Researcher: This site on a bacterial polymerase beta nucleotidyltransferase domain-containing protein mixes greasy side chains with charges of both signs. How does an antibody Fv cover the first without offending the second?

The target is MESLITKEKIQEIADKIAKAYKPKKIILFGSWAWGKPNKNSDADLFIIKDENKSQIEMMREVDRILCDRDIPVDILVYKPEQLEKRKTLGDPFILKIINSGKVLYEY

The starting Fv is VH: QVQLQQPGAELVKPGASVKLSCKASGYTDDVFLINWVKQRPGQGLEWIGNIDIDVGRTHYNEKFKNKATLTVDTSSSTAYMQLSSLTSDDSAVYYCANVGDGVSYWGQGTLVTVSA VL: DIVMTQAAPSVPVTPGESVSISCRSSKSLPEYFGIILLYWFLQRPGQSPQLLIYRVSDRASGVPDRFSGSGSGTAFTLRISRVEAEDVGVYYCLQMSATSSTFGAGTKLELK

Predicted starting complex, target first:
Amino acid sequence: MESLITKEKIQEIADKIAKAYKPKKIILFGSWAWGKPNKNSDADLFIIKDENKSQIEMMREVDRILCDRDIPVDILVYKPEQLEKRKTLGDPFILKIINSGKVLYEY
Amino acid sequence: QVQLQQPGAELVKPGASVKLSCKASGYTDDVFLINWVKQRPGQGLEWIGNIDIDVGRTHYNEKFKNKATLTVDTSSSTAYMQLSSLTSDDSAVYYCANVGDGVSYWGQGTLVTVSA
Amino acid sequence: DIVMTQAAPSVPVTPGESVSISCRSSKSLPEYFGIILLYWFLQRPGQSPQLLIYRVSDRASGVPDRFSGSGSGTAFTLRISRVEAEDVGVYYCLQMSATSSTFGAGTKLELK
Repeated sequence: MESLITKEKIQEIADKIAKAYKPKKIILFGSWAWGKPNKNSDADLFIIKDENKSQIEMMREVDRILCDRDIPVDILVYKPEQLEKRKTLGDPFILKIINSGKVLYEY
Repeated sequence: QVQLQQPGAELVKPGASVKLSCKASGYTDDVFLINWVKQRPGQGLEWIGNIDIDVGRTHYNEKFKNKATLTVDTSSSTAYMQLSSLTSDDSAVYYCANVGDGVSYWGQGTLVTVSA
Repeated sequence: DIVMTQAAPSVPVTPGESVSISCRSSKSLPEYFGIILLYWFLQRPGQSPQLLIYRVSDRASGVPDRFSGSGSGTAFTLRISRVEAEDVGVYYCLQMSATSSTFGAGTKLELK
């Protein structure tokens, strides 16, 4: 029996990240937030964390926390200052996530 | 000032591939997305796709999804576009550009000529 | 996919005239926090495009106030008051969405 992605499973993943990583915010974006997801759709998570590491290192850390996940998850991690800069410069991808995404966790 | 440096020209044979570079230099704090744009002689601008210079996330115009591959080397602040299976329709100037609110930076463009 | 249409391929002009260049989208452009990412560029012969207007109506740095932009929904306009000879070139609109972007086909401003 294939694993079903549900909003409940997505929230459980967000809660696991929140416990282990303690980010400022986790936002669900993509088809599960504003579209029509199917069984092949990833759960797209946008994470805000103030940490002195590169974005790639932060994304790898969250991926390690989720090593036992049974659903596909896409992870983006931004520092608060990177996020504000992208909003000011007019990054349409970031603007859509912040405007239209669903907050799953906020510290 | 930010500069996006591109080679001036590439001459390639039909069926081959070419990898075009776009190096960002200067104060690059405002460079976040590199857009690639095609312009055939005497024609308009056509968006190919973009790549996030920090994390390598890409988005493609569906028309170019099987033609272009975008990558980035974050250590050298260089974006790349590989064009595959070249035909005469691929002969064009290819720009890289960062389009931001208030300011944009464009390379000089690379003229790709596909000739037997 | 959002198609951007510039219906006029060229507009003849006499220096000193005021002109408008139109750009229409196939559907309402995305709006986030009141922001629509619609841009206007000028490409002079032999040059890379130059940003004129961002966010529908905001002038880019160094752009004279005789350039102005307006519009909402599906209809957008670039207005050039008192056209000067250096304004000759091709004008493009660009919409930027979260996962794609689209140029209009361009409108060439020509001296009569």

Modeller: Every structure and outcome here is a model's prediction, untested by experiment. Numbering runs sequentially along each chain. Binder residues are marked HC (heavy chain) or LC (light chain), and unmarked residues are the target's.

Researcher: Is the variant with A to M at LC position 98 going to bind worse?

Modeller: No, about equally, by prediction. Alanine already meets F93 and K96. Methionine also reaches W34 and I97, for no evident gain, so the start remains the incumbent, our best so far.

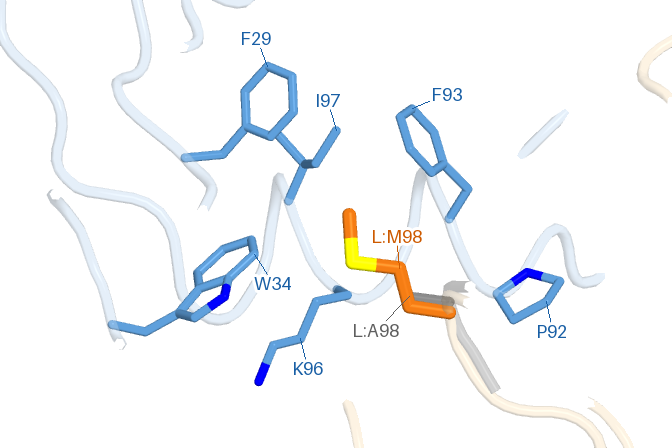
A to M at LC position 98 near F93, K96 and I97, with the old side chain gray, the new orange and the target blue. Throughout, dashed lines are the polar contacts of just the one model drawn; only those that persist from model to model count as bonds in the text.

Researcher: Does R to I at HC position 57, with I to E at LC position 35, sacrifice binding strength?

Modeller: Yes, predicted strength falls sharply, and no reliable pose emerges. HC R57 lay against F93, and LC I35 against L95. Putting a charge beside that leucine may be costly, but either swap could be responsible.

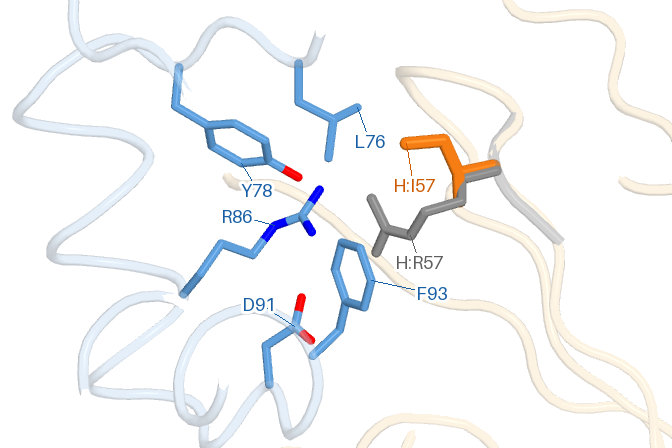
R to I at HC position 57, overlaid on the earlier pose near R86 and F93.

Researcher: With D to P at HC position 30 and D to M at HC position 54, should we expect improvement?

Modeller: No, expect a decline. The first aspartate rested on L89 and the second formed a salt bridge with R86. Their replacements only graze the target, and LC F33 loses a backbone hydrogen bond to N99. Any of these losses could matter.

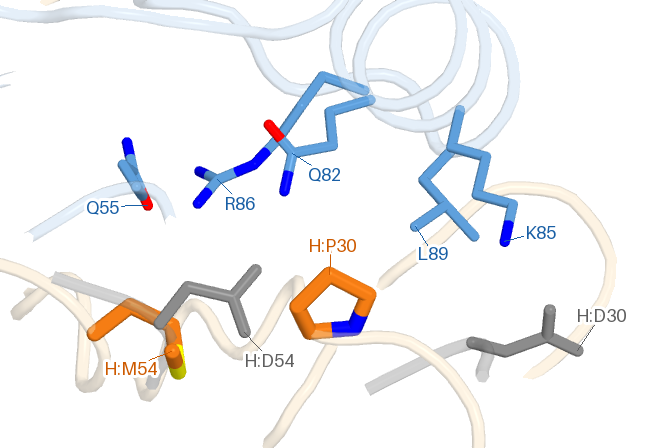
D to P at HC position 30 and D to M at HC position 54, near Q55, R86 and L89.

Researcher: Would G to L at HC position 100 strengthen the grip?

Modeller: Yes, predicted binding strengthens, giving a new incumbent. Glycine hardly reaches L89, whereas leucine sits against it, probably shielding greasy surface from water.

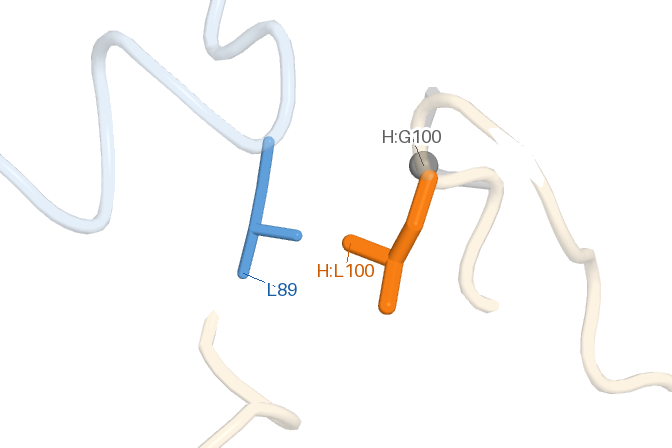
G to L at HC position 100, beside L89.

Researcher: Would you expect Y to V at LC position 32, with A to V at LC position 98, to destabilise the complex?

Modeller: Yes, it is likely badly destabilised, with no trustworthy pose. The tyrosine spanned L95, K96 and N99, and the alanine touched K96. Branched valines may fit these loops poorly, but neither swap is isolated.

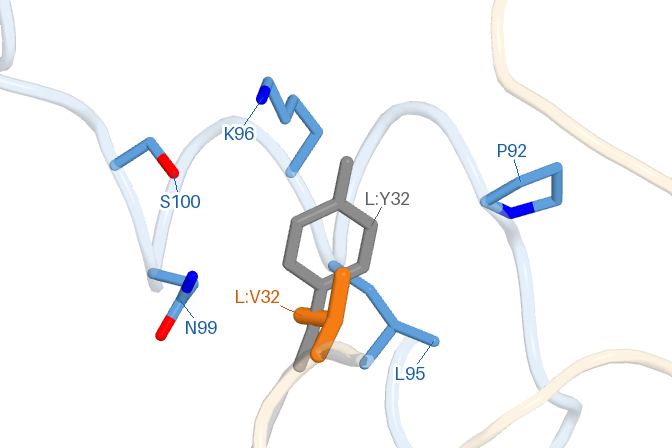
Y to V at LC position 32, near L95, K96 and N99.

Researcher: Is the variant with M to Q at LC position 96 going to bind worse?

Modeller: No, about equally in the model, so the incumbent stays. Both side chains just brush P92, suggesting that a neutral polar group is tolerable here.

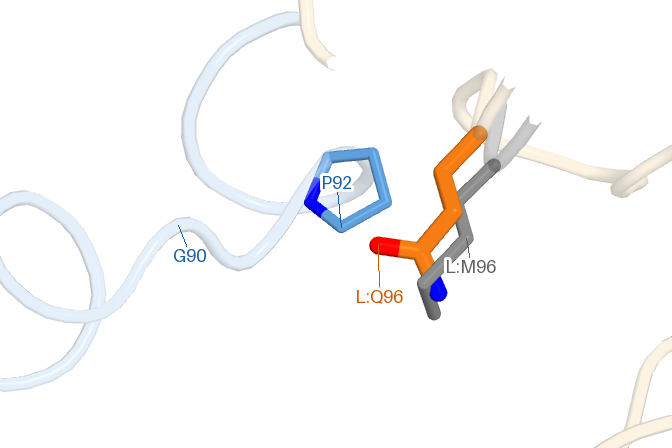
M to Q at LC position 96, near G90 and P92.

Researcher: Does F to G at HC position 32, with V to I at HC position 55, sacrifice strength?

Modeller: No, predicted strength is preserved, leaving the incumbent in place. Glycine gives up the ring's packing on R86, L89 and D91, while isoleucine adds I56 to valine's contact with Q55. The swaps may offset each other, or both may matter little.

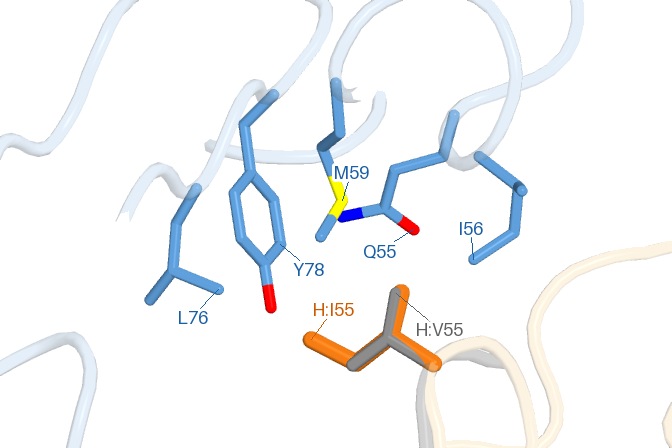
V to I at HC position 55, near Q55, I56 and M59.

Researcher: If we introduce D to E at HC position 52, should the binder improve?

Modeller: No, expect a steep decline. Aspartate hydrogen-bonds to Y78 and pairs with R86, despite lying near the negative D91. Glutamate loses both bonds and merely skims F93. Its extra carbon apparently leaves the charge without a partner.

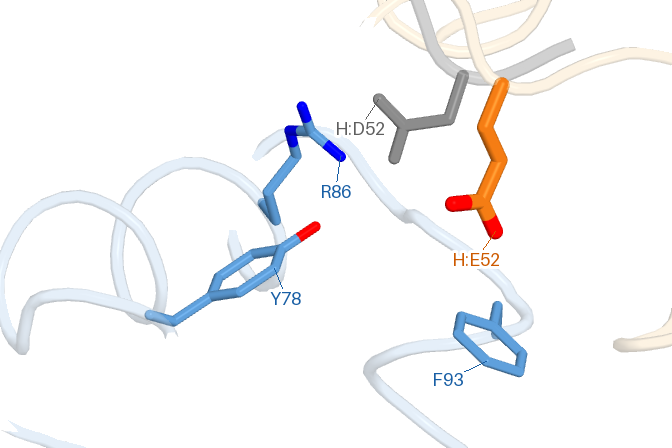
D to E at HC position 52, near Y78, R86 and F93.

Researcher: Would M to E at LC position 96 strengthen the grip?

Modeller: No, the predicted grip weakens greatly. Glutamate only grazes G90 and P92, much as methionine grazed P92. Since similarly shaped glutamine is tolerated, the likely problem is a charge partly withdrawn from water with nothing to balance it.

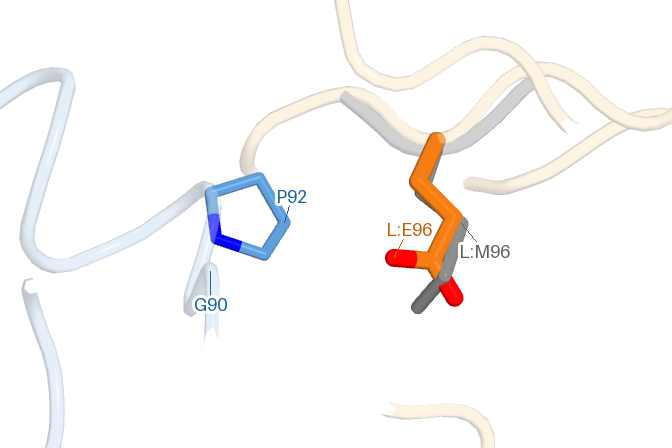
M to E at LC position 96, near G90 and P92.

Researcher: Would you expect L to V at HC position 33, with D to N at HC position 54, to destabilise the complex?

Modeller: Yes, severely in the prediction, which finds no dependable pose. The leucine lay at the edge of D91 and P92, and asparagine lacks the charge that paired with R86. The blame cannot be divided.

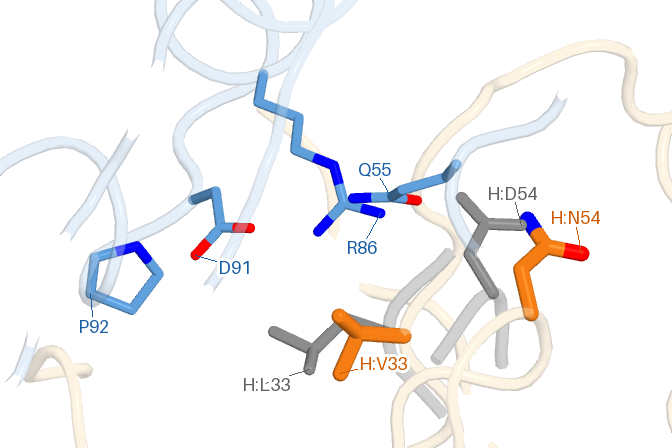
L to V at HC position 33 and D to N at HC position 54, overlaid on the earlier pose near R86, D91 and P92.

Researcher: Is the variant with F to L at HC position 32 going to bind worse?

Modeller: Yes, it is predicted to be worse. Leucine keeps R86 and L89, trading D91 for K85. The contacts don't explain this, especially as the glycine variant holds level.

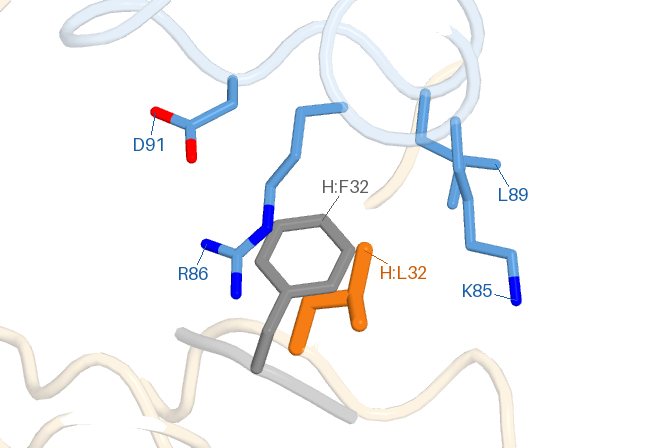
F to L at HC position 32, near K85, R86, L89 and D91.

Researcher: Does D to Y at HC position 52, with D to N at HC position 101, sacrifice strength?

Modeller: No, predicted strength improves, and this becomes the incumbent. Tyrosine gives up aspartate's bonds to Y78 and R86, but hydrogen-bonds to D91 and lies against F93, while HC D54 picks up Y78. Asparagine keeps the contacts with L89 and adds a hydrogen bond to the T88 backbone. Shedding two negative charges around the loop bearing D91 plausibly helps, though the swaps share the credit.

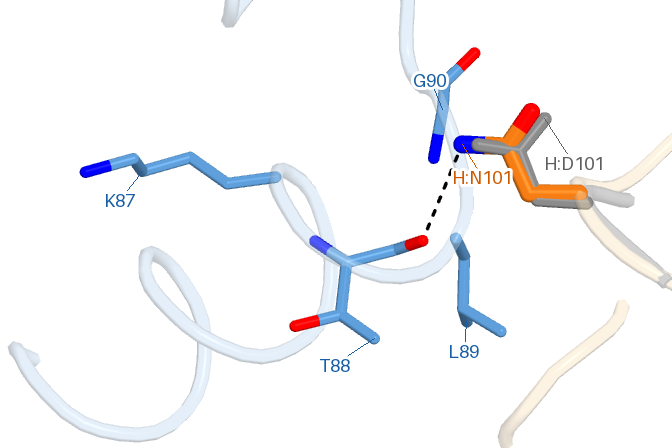
D to N at HC position 101, near T88, L89 and G90.

Researcher: With Y to H at LC position 32, F to K at LC position 33 and L to F at LC position 37, should we expect improvement?

Modeller: No, expect no meaningful change, so the incumbent stands. Histidine trades N99 for P92, lysine keeps only N99 of the old ring's partners, and phenylalanine covers G90, P92 and L95 as leucine did. This edge seems fairly accommodating.

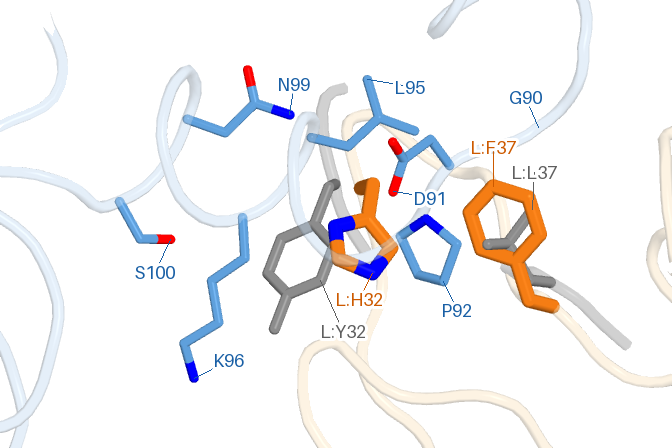
Y to H at LC position 32 and L to F at LC position 37, near G90, P92 and L95.

Researcher: Would F to N at HC position 32, Y to S at LC position 32 and L to Y at LC position 37 strengthen the grip?

Modeller: Yes, predicted binding strengthens, and all three are carried forward. LC Y37 leaves L95 but keeps G90 and P92, and hydrogen-bonds to the G90 backbone, which leucine's side chain cannot do. Serine retains only L95, and asparagine scarcely meets Y78 and R86. HC V55 gains Q55, M59 and Y78, while HC D54 loses its salt bridge. The new bond and shifted packing may outweigh the losses.

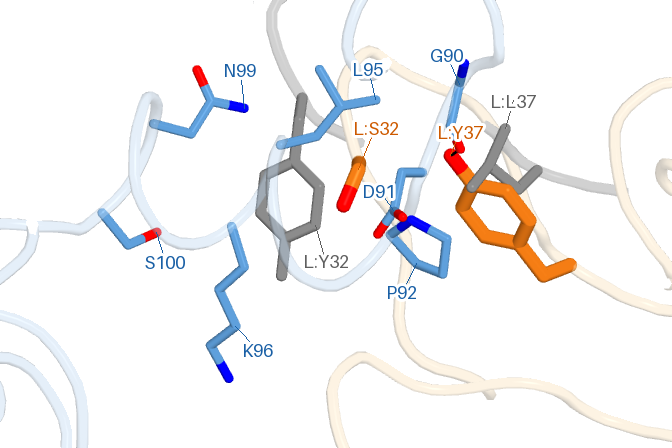
L to Y at LC position 37 and Y to S at LC position 32, near G90, P92 and L95.

Researcher: Would you expect N to E at HC position 32, with S to Y at LC position 32, to destabilise the complex?

Modeller: Yes, it is likely destabilised. Glutamate and HC D54 both gain salt bridges with R86, and tyrosine recovers K96 and N99. However, HC V55 leaves Y78 and HC R57 leaves L76, so the added contacts may come at the cost of better seating elsewhere.

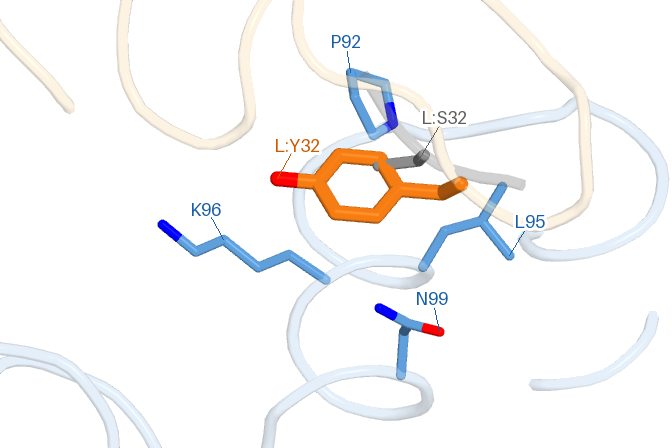
S to Y at LC position 32, near L95, K96 and N99.

Researcher: Which design comes out best?

Modeller: The incumbent with HC N32, Y52, L100 and N101 and LC S32 and Y37, predicted to bind far better than the start.

Its sequence is VH: QVQLQQPGAELVKPGASVKLSCKASGYTDDVNLINWVKQRPGQGLEWIGNIYIDVGRTHYNEKFKNKATLTVDTSSSTAYMQLSSLTSDDSAVYYCANVLNGVSYWGQGTLVTVSA VL: DIVMTQAAPSVPVTPGESVSISCRSSKSLPESFGIIYLYWFLQRPGQSPQLLIYRVSDRASGVPDRFSGSGSGTAFTLRISRVEAEDVGVYYCLQMSATSSTFGAGTKLELK

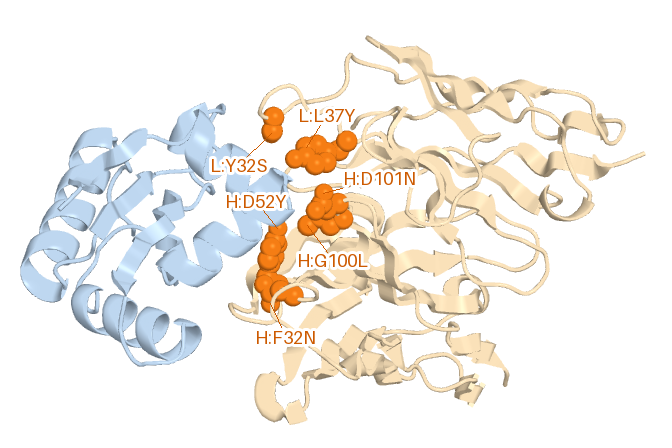
The final complex, with the target pale blue, the binder pale orange and changed side chains as orange spheres.

Researcher: So what does this target want?

Modeller: The predictions favor greasy cover with well-placed hydrogen bonds. Leucine at HC position 100 against L89 is the one gain isolated to a single swap. Tyrosines at HC position 52 and LC position 37 pack on F93 and P92 respectively, while bonding to D91 and the G90 backbone. Neutral HC N101 also rests on L89.

Around them, nonpolar HC V55 covers M59, L76 and Y78, polar HC D54 bonds to Q55 and Y78, and the long HC R57 lies along F93 and pairs with D44. LC F33 covers L95, and position 32 on either chain can be small and polar.

The predictions disfavor glutamate at HC position 52 or LC position 96, and leucine at HC position 32. Nor do they reward contacts for their own sake, since extra salt bridges to R86 can accompany weaker predicted binding.